Student: One lysine stands out on this target, in a loop between a proline and a threonine. What can an antibody offer it and its surroundings? The target is a DinB-like domain-containing protein from Bacteroidota, and the binder is an antibody Fv.
Target sequence: MLQPVYQQLDTISDLLSEFDAKAPSVSEASVGWHLEHLLLVNGRVAEALIQSNPADYQWTFNLKKSIVLFIKRIPRGKAKAPKTARPEGNQSPEDLRNRIPGLKEKLAGLTKLHPNANFQHPFFGMLNLKTTIRFLFVHNQHHLKIVQDILAQKP
Starting design, heavy and light: VH: QVQLVESGGGVVQPGRSLRLSCAASGFTFSDYWMHWVRQAPGKGLEWVALIRIDGDNKYYADSVKGRFTISRDNSKNTVYLQVNTLRAEDTALYYCARAEPISMVFPTGYLDYWGQGTLVTVSS VL: QSVLTQPPSVSAAPGQMVTISCSGSSSTINRNAVSWYQHLPGTAPKLLIYDYDDRASGIPDRFSGSKSGTSVTLGITGLQTGDEADYYCGTLLENTMTVVFGGGTKLTVL

A model of the two together, with the target as the first chain:
């Protein structure tokens, strides 16, 4: 369940050497921005699951279809991130690297949660533990693809 | 131009019901969460309810749970508030407002456009 | 009692500056983005500031937002008589999917 997300965090760690890389034709934001954004999002979503009340969970229809449509709507730039998931631009690659082990441990703790631990998504509504982890993977992959596209433009 | 026009307010006796409507125009209605917010005479703003884009995800203030029902018809660009079992404390100007839900991960919690409101007066 | 606390009133002369505070808990202010609304008598409420410090479309730069600790602040410079209104902070509590407003602050321009 979490192994693909762990691999994405390892990829983030490896990509921190490219922190400053930019390709404005791909994204207004640098590699470093996207990587920090991912660390913020993974941390906030994990915390929401940990703090959730499983008794509040209500099942919703057509979730797989909604995830596919959501991917097409995710912006490639930084202007759409809310402040609580927006990099402030004051962290170094080393600062980000130091945050990854703690984040991995927090994510590992999700395996101990009730299956109905939940997260409130703006499009999908209330997601349970399994579906929230699937969403994290998809969101991480979107930004990692953008990073790969930025690096492909590098001379 | 974004417009939100509320209707259906009026003077009613306690225990009766009303259906409030909010007609939306100037934006893609089905992409937005819709809210109802009210203001009682001499009081501040009180949030009442929200409905997400799919119409099945609904949330209410504790003060109205079990009495009020929010709904929407995306084909008519309209959000509704069914206000049942009205009490004197439900007397207020009822505003419709929208919220942009499209962020990358988290709900955005601000109401960027509001209507002019429809007045509900509950008197015996 | 209100989850978000505002002073009941503030006042200043035209041309001066005023600040309006909105305070709450860390779980309210730091985990959930705060917005500011202007409510002029007889009109619809109007979004001024969202996401702590971002101005809404069409809002002049004499309106500003800031955050420090568990308090957010609306700043208004170059006060005009037309700024006389009630001002509300508000937030969506993501854990319950409910919206809360502060009690409101009445601004009087002398």
């Amino acid at each position: 369940m979490l192994q693909p997300v762990y691999q994405q965090l390892d990829t983030i760690s490896d990509l921190l050497s490219e922190f400053d890389a930019k390709a404005p034709s791909v994204s207004e934001a640098s590699v470093g921005w996207h990587l920090e954004h991912l660390l913020l999002v993974n941390g906030r979503v994990a915390e929401a699951l940990i703090q959730s009340n499983p008794a509040d969970y209500q099942w919703t229809f057509n979730l797989k279809k909604s995830i596919v449509l959501f991917i097409k709507r995710i912006p490639r730039g930084k202007a759409k991130a809310p402040k609580t998931a927006r990099p402030e631009g004051n962290q170094s690659p080393e600062d980000l690297r130091n945050r990854i082990p703690g984040l991995k441990e927090k994510l590992a703790g999700l395996t101990k949660l009730h299956p109905n631990a939940n997260f409130q998504h703006p499009f999908f509504g209330m997601l349970n533990l399994k579906t929230t982890i699937r969403f994290l993977f998809v969101h991480n992959q979107h930004h990692l693809k953008i990073v790969q596209d930025i690096l492909a433009q590098k001379p | 131009q974004v417009q939100l026009v509320e209707s259906g307010g009026g003077v009613v006796q306690p225990g009766r019901s009303l259906r409030l409507s909010c007609a939306a125009s100037g934006f893609t209605f089905s992409d937005y969460w819709m809210h109802w917010v009210r203001q009682a005479p001499g009081k501040g703003l009180e949030w009442v309810a929200l409905i997400r884009i799919d119409g099945d995800n609904k949330y209410y203030a504790d003060s109205v749970k079990g009495r009020f029902t929010i709904s929407r018809d995306n084909s008519k660009n309209t959000v509704y508030l069914q206000v049942n079992t009205l009490r004197a404390e439900d007397t207020a100007l009822y505003y419709c407002a929208r919220a942009e839900p499209i962020s990358m991960v988290f709900p955005t919690g601000y109401l960027d456009y509001w209507g002019q409101g429809t007045l509900v007066t509950v008197s015996s | 009692q209100s989850v978000l606390t505002q002073p009941p009133s503030v006042s200043a002369a035209p041309g001066q500056m005023v600040t309006i505070s909105c305070s709450g808990s860390s779980s309210t202010i730091n985990r959930n983005a705060v917005s500011w609304y202007q409510h002029l008598p007889g009109t619809a409420p109007k979004l001024l500031i969202y996401d702590y410090d971002d101005r809404a479309s069409g809002i002049p730069d004499r309106f500003s937002g800031s955050k420090s600790g568990t308090s957010v602040t609306l700043g208004i410079t170059g006060l005009q008589t037309g700024d006389e209104a009630d001002y509300y902070c508000g937030t969506l509590l993501e854990n319950t999917m409910t919206v809360v407003f502060g009690g409101g602050t009445k601004l009087t321009v002398l």

Tutor: That lysine is K83. I'll label binder residues heavy or light; any residue without a label is the target's. Numbers run straight along each chain, not by an antibody scheme. In the starting design, light Y52 lies against K83, light D53 and D54 pair with its charge, and light D51 pairs with R86. Heavy F106 sits among V41, R44, V45, A85 and F119, while heavy R52 hydrogen-bonds to Q120 and the backbone of H121. Structures and binding outcomes alike are computed here, not measured.

Student: What verdict would you give the variant with two CDR-H3 mutations, P to V at heavy position 107 and T to E at heavy position 108?

Tutor: Favourable: predicted binding goes up by a large margin, and both mutations enter the parent sequence. Heavy P107 only grazes Q120 and P122, whereas heavy V107 packs against both. Heavy T108 has no lasting contact, and heavy E108 just brushes P82. Light D51 also gains a salt bridge with K83. Valine's greasy side chain probably suits P122, but the two mutations aren't separated.

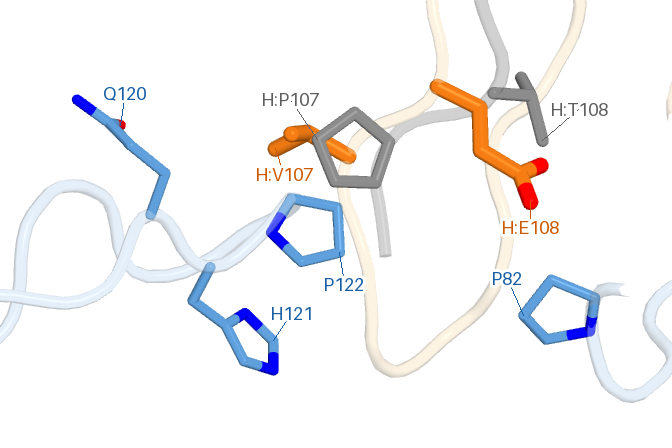
Heavy P to V at position 107 and T to E at position 108, old side chains gray and new ones orange, near target residues P82, Q120, H121 and P122 in blue. Here and below, any dashes link polar atoms that lie close in one sampled model; only those that persist from model to model count as bonds in the text.

Student: How should a variant with three CDR-H2 mutations rank against the parent sequence: R to S at heavy position 52, I to F at 53 and D to N at 56?

Tutor: Far below it, by prediction, so the parent sequence stays. Heavy R52 hydrogen-bonds to Q120 and to the backbone of H121 and P122; heavy S52 holds nothing steadily. Heavy F53 trades packing on K65 and L69 for F123, and heavy N56 merely skims T60 and F61. Serine is probably too short to replace arginine, though three mutations share the result.

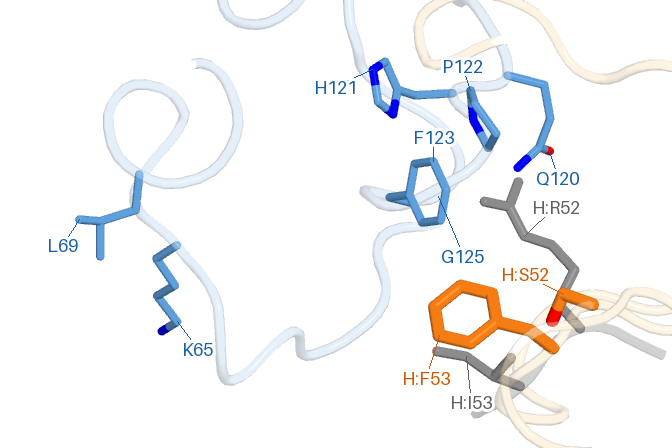
Heavy R to S at position 52 and I to F at position 53, near target residues K65, L69, Q120, H121, P122, F123 and G125.

Student: Is D to N at heavy position 56, in CDR-H2, together with R to T at light position 31, in CDR-L1, likely to strengthen binding?

Tutor: No, it is predicted to weaken it plainly, so neither mutation is kept. Light T31 keeps the backbone hydrogen bond to R44 that light R31 makes. Heavy D56 has no steady contact, and heavy N56 only brushes Q58. Heavy D31 loses its packing on L69, but these contacts don't really explain the drop.

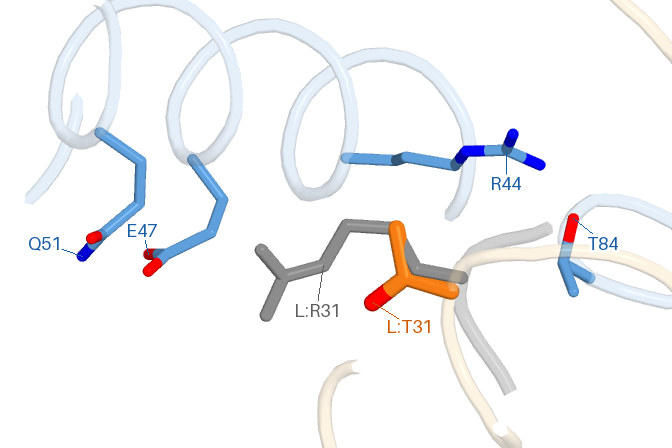
Light R to T at position 31, near target residues R44, E47, Q51 and T84.

Student: What verdict for that same pair, heavy D to N at position 56 and light R to T at 31, with I to R at heavy position 102 in CDR-H3 added?

Tutor: Unfavourable: predicted binding goes plainly down, and the parent sequence is unchanged. Heavy I102 grazes R73; heavy R102 has equally light contact with A79, K80 and F123. Heavy N56 brushes Q58 and T60, and light T31 again keeps its bond to R44. Heavy M104 loses its packing on F70 and R73, a greasy contact whose loss may contribute.

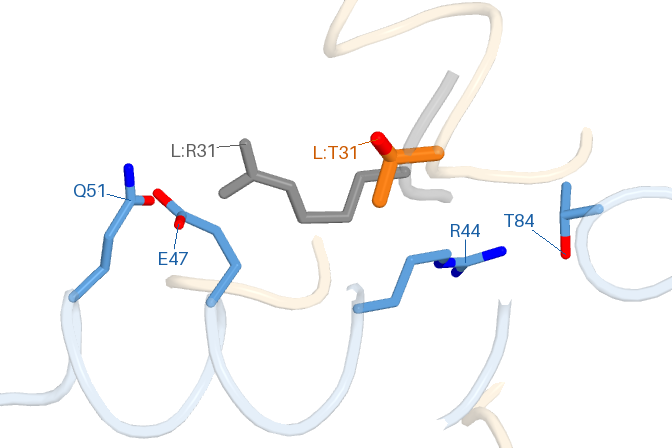
Light R to T at position 31, as part of the variant that also changes heavy positions 56 and 102, near target residues R44, E47, Q51 and T84.

Student: How would you rank R to Q at heavy position 52, in CDR-H2, with A to Y at light position 33, in CDR-L1?

Tutor: Far below the parent sequence, by prediction, so it is dropped. Heavy R52 bonds to Q120 and to the backbone of H121 and P122, while light A33 just touches T84. The model finds no trustworthy placement for the variant, so its new contacts can't be read. Glutamine is polar but shorter and uncharged, which may not be enough here.

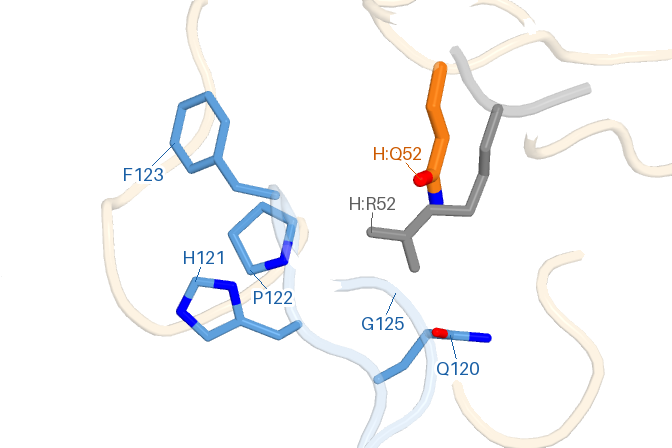
Heavy R to Q at position 52, near target residues Q120, H121, P122, F123 and G125.

Student: Is R to I at heavy position 52 with V to L at heavy position 105, in CDR-H3, likely to strengthen binding?

Tutor: No, a large loss is predicted, and the parent sequence stands. Heavy V105 packs on F135, and heavy R52 makes the hydrogen bonds already described. The variant's pose is again unreliable. Isoleucine's side chain can't hydrogen-bond, a likely part of the problem; leucine's share is unknown.

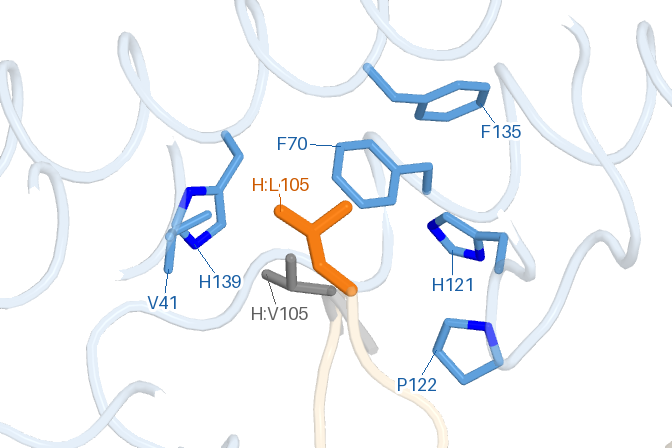
Heavy V to L at position 105, near target residues V41, F70, H121, P122, F135 and H139.

Student: What verdict for V to S at heavy position 105 and V to H at heavy position 107, both in CDR-H3, plus R to N at light position 31?

Tutor: Unfavourable: predicted binding goes far down, and nothing is carried forward. In the parent sequence heavy V105 packs on F135, heavy V107 on Q120 and P122, and light R31 holds R44 through its backbone. No dependable pose shows what replaces them. Serine is smaller and more polar than valine, so it probably suits F135 less well.

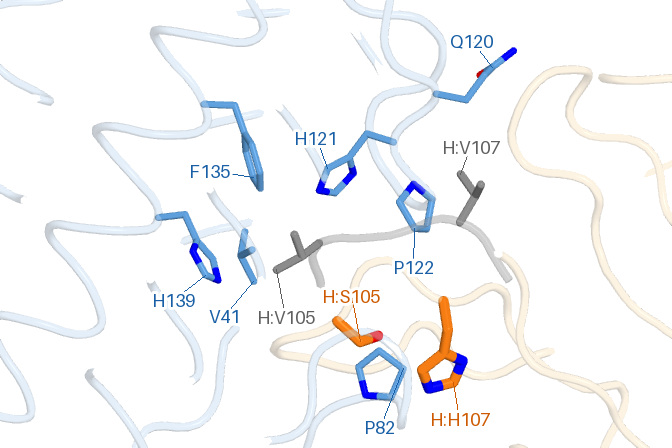
Heavy V to S at position 105 and V to H at position 107, near target residues V41, P82, Q120, H121, P122, F135 and H139.

Student: Where would V to G at heavy position 105 rank, combined with N to R at light position 32 and Y to F at light position 52?

Tutor: Far below the parent sequence, by prediction, and it is set aside. Heavy V105 packs on F135, light N32 skims T84, and light Y52 packs on K83 and T84. The variant's placement is too uncertain to show its contacts. Glycine has no side chain to offer F135, a plausible cost, but the light-chain mutations may matter too.

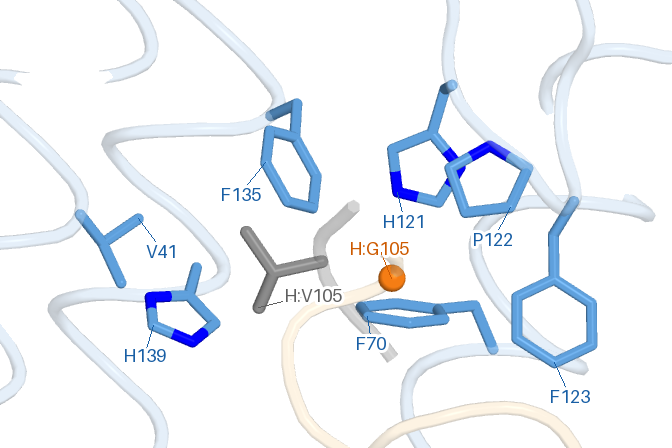
Heavy V to G at position 105, near target residues V41, F70, H121, P122, F123, F135 and H139.

Student: Is D to M at heavy position 31, in CDR-H1, with R to H at heavy position 52 likely to strengthen binding?

Tutor: No, it is predicted to weaken it severely, so the parent sequence remains. Heavy D31 packs on L69 and forms a salt bridge with K72; heavy M31 packs on F123 instead. Heavy H52 only grazes Q120, H121 and G125. Heavy W33 gains a hydrogen bond to the backbone of P122, yet light D51 loses its salt bridge with K83. Methionine has no charge to offer K72, which probably hurts.

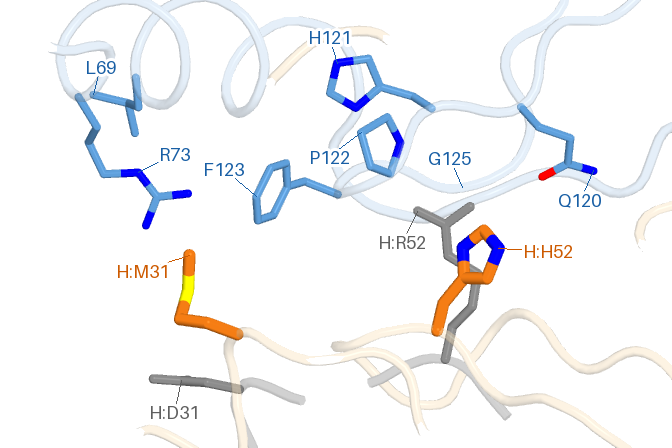
Heavy D to M at position 31 and R to H at position 52, near target residues L69, R73, Q120, H121, P122, F123 and G125.

Student: What verdict for P to I at heavy position 101 and I to R at heavy position 102, both in CDR-H3, with R to T at light position 31?

Tutor: Favourable: predicted binding goes plainly up, and all three mutations join the parent sequence. Heavy P101 only touches R73, but heavy I101 bonds to R73 through its backbone and packs on P122 and F123. Heavy R102 grazes R73 and K80, and light T31 keeps its bond to R44. Heavy R102 and light T31 also appear in a weaker variant alongside heavy N56, so gaining heavy I101 or avoiding heavy N56 may make the difference.

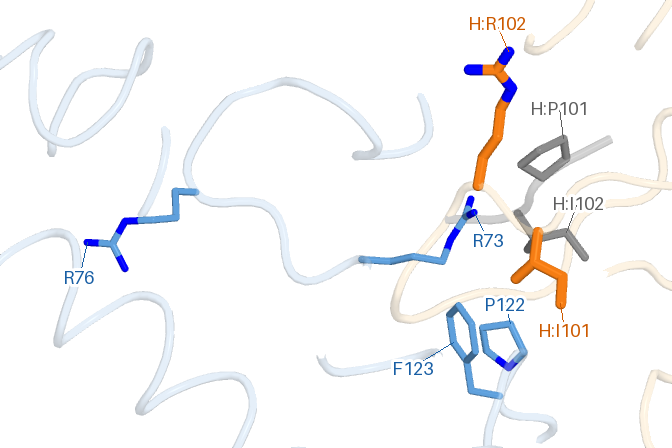
Heavy P to I at position 101 and I to R at position 102, near target residues R73, R76, P122 and F123.

Student: How should R to S at heavy position 52, N to Q at 57 and I to L at 101 rank against this new parent sequence?

Tutor: Far below it, by prediction, so none is kept. Heavy S52 again makes no steady contact. Heavy Q57 exchanges a light touch on T60 for similar ones on Q120, G125 and M126. Heavy L101 still packs on P122 but loses F123 and the backbone bond to R73. New salt bridges, heavy D54 to K65 and light D54 to R86, don't offset this. Losing arginine's hydrogen bonds is a likely cause.

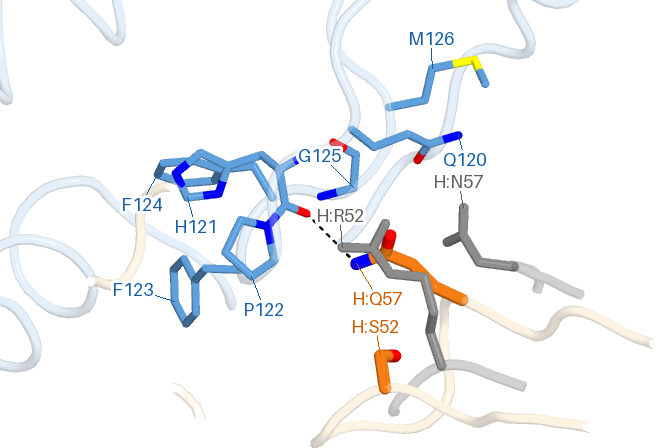
Heavy R to S at position 52 and N to Q at position 57, near target residues Q120, H121, P122, F123, F124, G125 and M126.

Student: Is I to H at heavy position 53 with F to Q at heavy position 106 and N to T at light position 32 likely to strengthen binding?

Tutor: No, it is predicted to weaken it greatly, and the parent sequence holds. Heavy F106 packs among V41, R44, V45, A85 and F119; heavy Q106 has a hydrogen bond to T84 instead. Heavy H53 packs on F123, where heavy I53 grazes L69, and light T32 loses a faint touch on T84. Polar glutamine is probably a poor match for that largely greasy pocket.

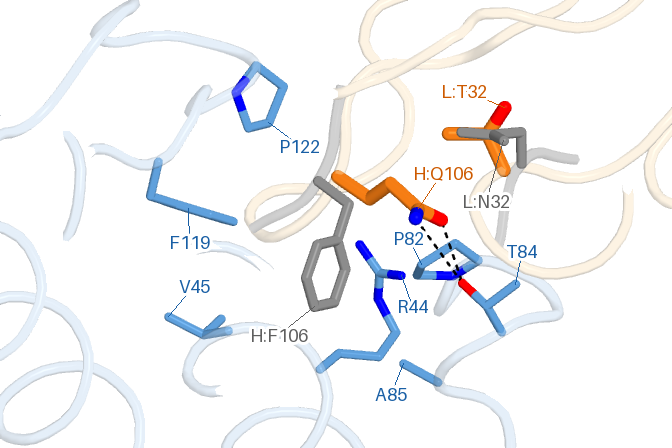
Heavy F to Q at position 106 and light N to T at position 32, near target residues R44, V45, P82, T84, A85, F119 and P122.

Student: What verdict for Y to D at heavy position 59, in CDR-H2, with D to L at light position 54, in CDR-L2?

Tutor: Favourable: predicted binding goes plainly up, and both mutations are carried forward. Yet heavy D59 loses the hydrogen bond heavy Y59 makes to Q120, and light L54 gives up a salt bridge with K83 for a light touch on R86. Elsewhere, heavy D31 gains a backbone bond to R73, and heavy I53 packs on L69 and F123. Those gains may help, but the contacts at the mutated positions don't explain the improvement.

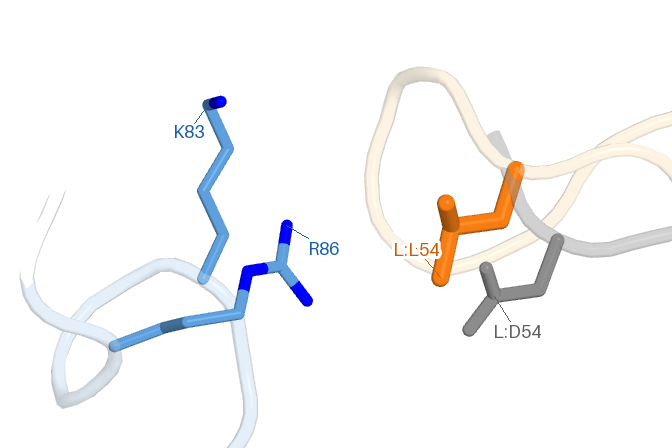
Light D to L at position 54, near target residues K83 and R86.

Student: Where would R to F at heavy position 52 with R to Q at heavy position 102 rank?

Tutor: Far below the parent sequence, by prediction, so both are rejected. Heavy R52 bonds to Q120 and the backbone of H121; heavy F52 packs on P122 instead. Heavy R102 has a backbone bond with K80 and packs on it despite their like charges, while heavy Q102 only skims A79 and K80. Phenylalanine's side chain can't replace arginine's hydrogen bonds, a probable cost.

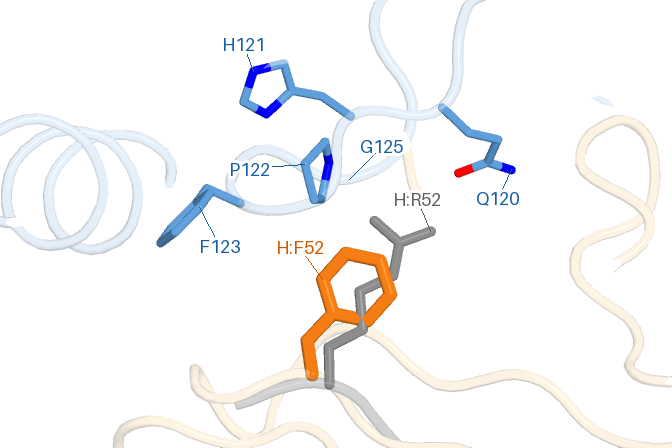
Heavy R to F at position 52, near target residues Q120, H121, P122, F123 and G125.

Student: Is D to N at heavy position 54 with N to D at heavy position 57 and Y to W at light position 52 likely to strengthen binding?

Tutor: No, it probably weakens it, by a plain margin in the predictions, so the parent sequence stays. Heavy D54 packs on K65 and bonds to it through its backbone; heavy N54 does neither steadily. Heavy D57 loses light touches on T60 and G125. Light W52 still packs on K83 and adds T84. Heavy D31 and I101 both lose their backbone bonds to R73. Removing a negative charge near K65 may hurt, but the mutations aren't separated.

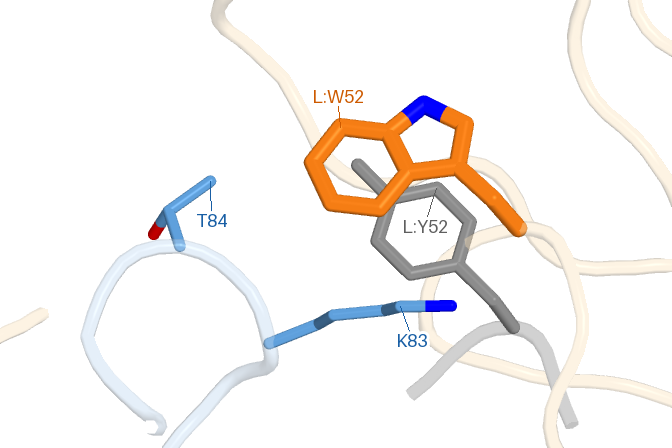
Light Y to W at position 52, near target residues K83 and T84.

Student: What verdict for two neighbouring CDR-L2 mutations, D to Y at light position 51 and Y to H at light position 52?

Tutor: Unfavourable: predicted binding drops far, and neither is kept. Light D51 packs on P82 and K83, hydrogen-bonds to the backbone of K83 and forms a salt bridge with R86. Light Y52 packs on K83. The variant's own pose can't be trusted. Tyrosine lacks the negative charge that pairs with R86, a likely reason.

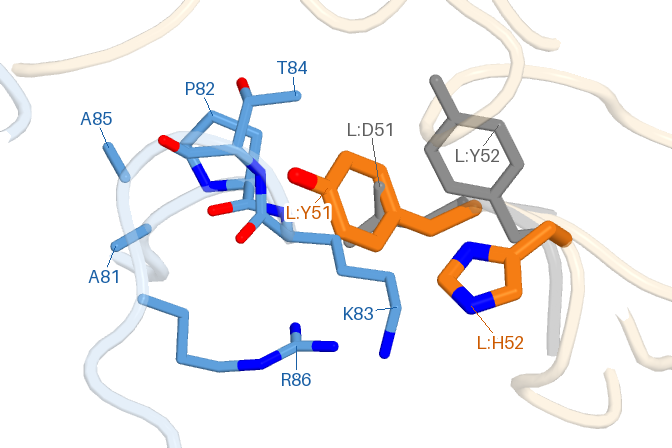
Light D to Y at position 51 and Y to H at position 52, laid onto the earlier design's pose, near target residues A81, P82, K83, T84, A85 and R86.

Student: How should I to Y at heavy position 101 and M to N at heavy position 104, with D to Y at light position 51, rank?

Tutor: Far below the parent sequence, by prediction, so it is not adopted. Heavy I101 bonds to R73 through its backbone. Heavy M104 packs on F70, R73, I74 and F123, with a backbone bond to H121. Light D51 has the contacts just described. No reliable pose shows the replacements. Asparagine is smaller and more polar than methionine, so it probably suits F70 and I74 poorly.

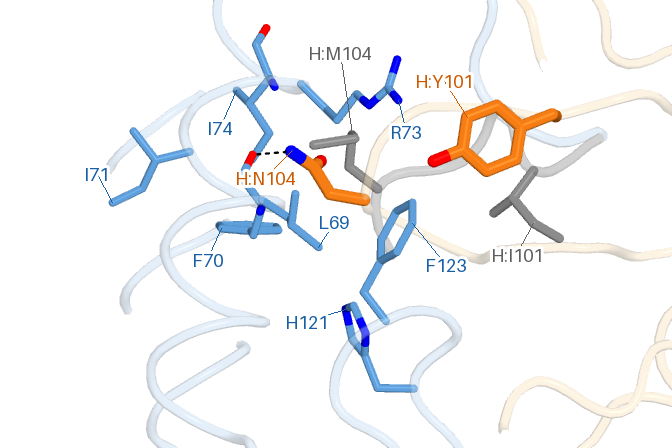
Heavy I to Y at position 101 and M to N at position 104, near target residues L69, F70, I71, R73, I74, H121 and F123.

Student: Which sequence comes out best, then?

Tutor: The parent sequence as it stands after heavy Y to D at position 59 and light D to L at position 54. It also carries heavy I101, R102, V107 and E108, and light T31. It is predicted to bind far better than the starting design.
Best design, heavy and light: VH: QVQLVESGGGVVQPGRSLRLSCAASGFTFSDYWMHWVRQAPGKGLEWVALIRIDGDNKDYADSVKGRFTISRDNSKNTVYLQVNTLRAEDTALYYCARAEIRSMVFVEGYLDYWGQGTLVTVSS VL: QSVLTQPPSVSAAPGQMVTISCSGSSSTINTNAVSWYQHLPGTAPKLLIYDYDLRASGIPDRFSGSKSGTSVTLGITGLQTGDEADYYCGTLLENTMTVVFGGGTKLTVL

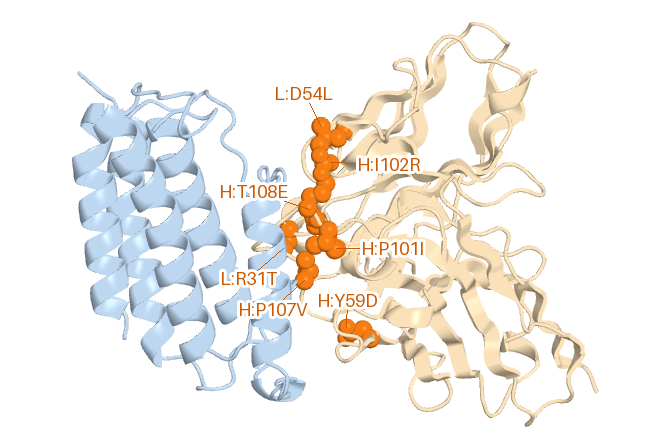
The whole final complex, target pale blue and binder pale orange, with the side chains that differ from the start as orange spheres.

Student: So what does this target want from a binder?

Tutor: The predictions favor arginine at heavy position 52, reaching Q120 and the backbone of H121. Serine, glutamine, isoleucine, histidine and phenylalanine all fall far behind there, though always alongside other mutations.

In CDR-H3 they favor greasy side chains: heavy F106 among V41, V45 and F119, heavy M104 against F70, I74 and F123, heavy V105 against F135 and H139, and heavy V107 on P122. At heavy position 105, leucine, serine and glycine all appear in much weaker variants, so size and polarity may both matter. Heavy I101 bonds to R73 through its backbone; leucine and tyrosine there also come with large losses, in mixed variants.

Around K83 and R86, keep an acid at light position 51, since both variants with tyrosine there do far worse. Light D53 pairs with K83, and light E94 with R44. Not every acid is essential: light D54 gives way to leucine in a better variant. Keep tyrosine at light position 52, as phenylalanine, tryptophan and histidine all appear only in weaker variants.

Avoid polar replacements in the greasy CDR-H3 positions and the loss of arginine at heavy position 52. Be wary of asparagine at heavy position 56: every variant carrying it is predicted to be weaker, but never on its own, so it is a suspect rather than a proven cause.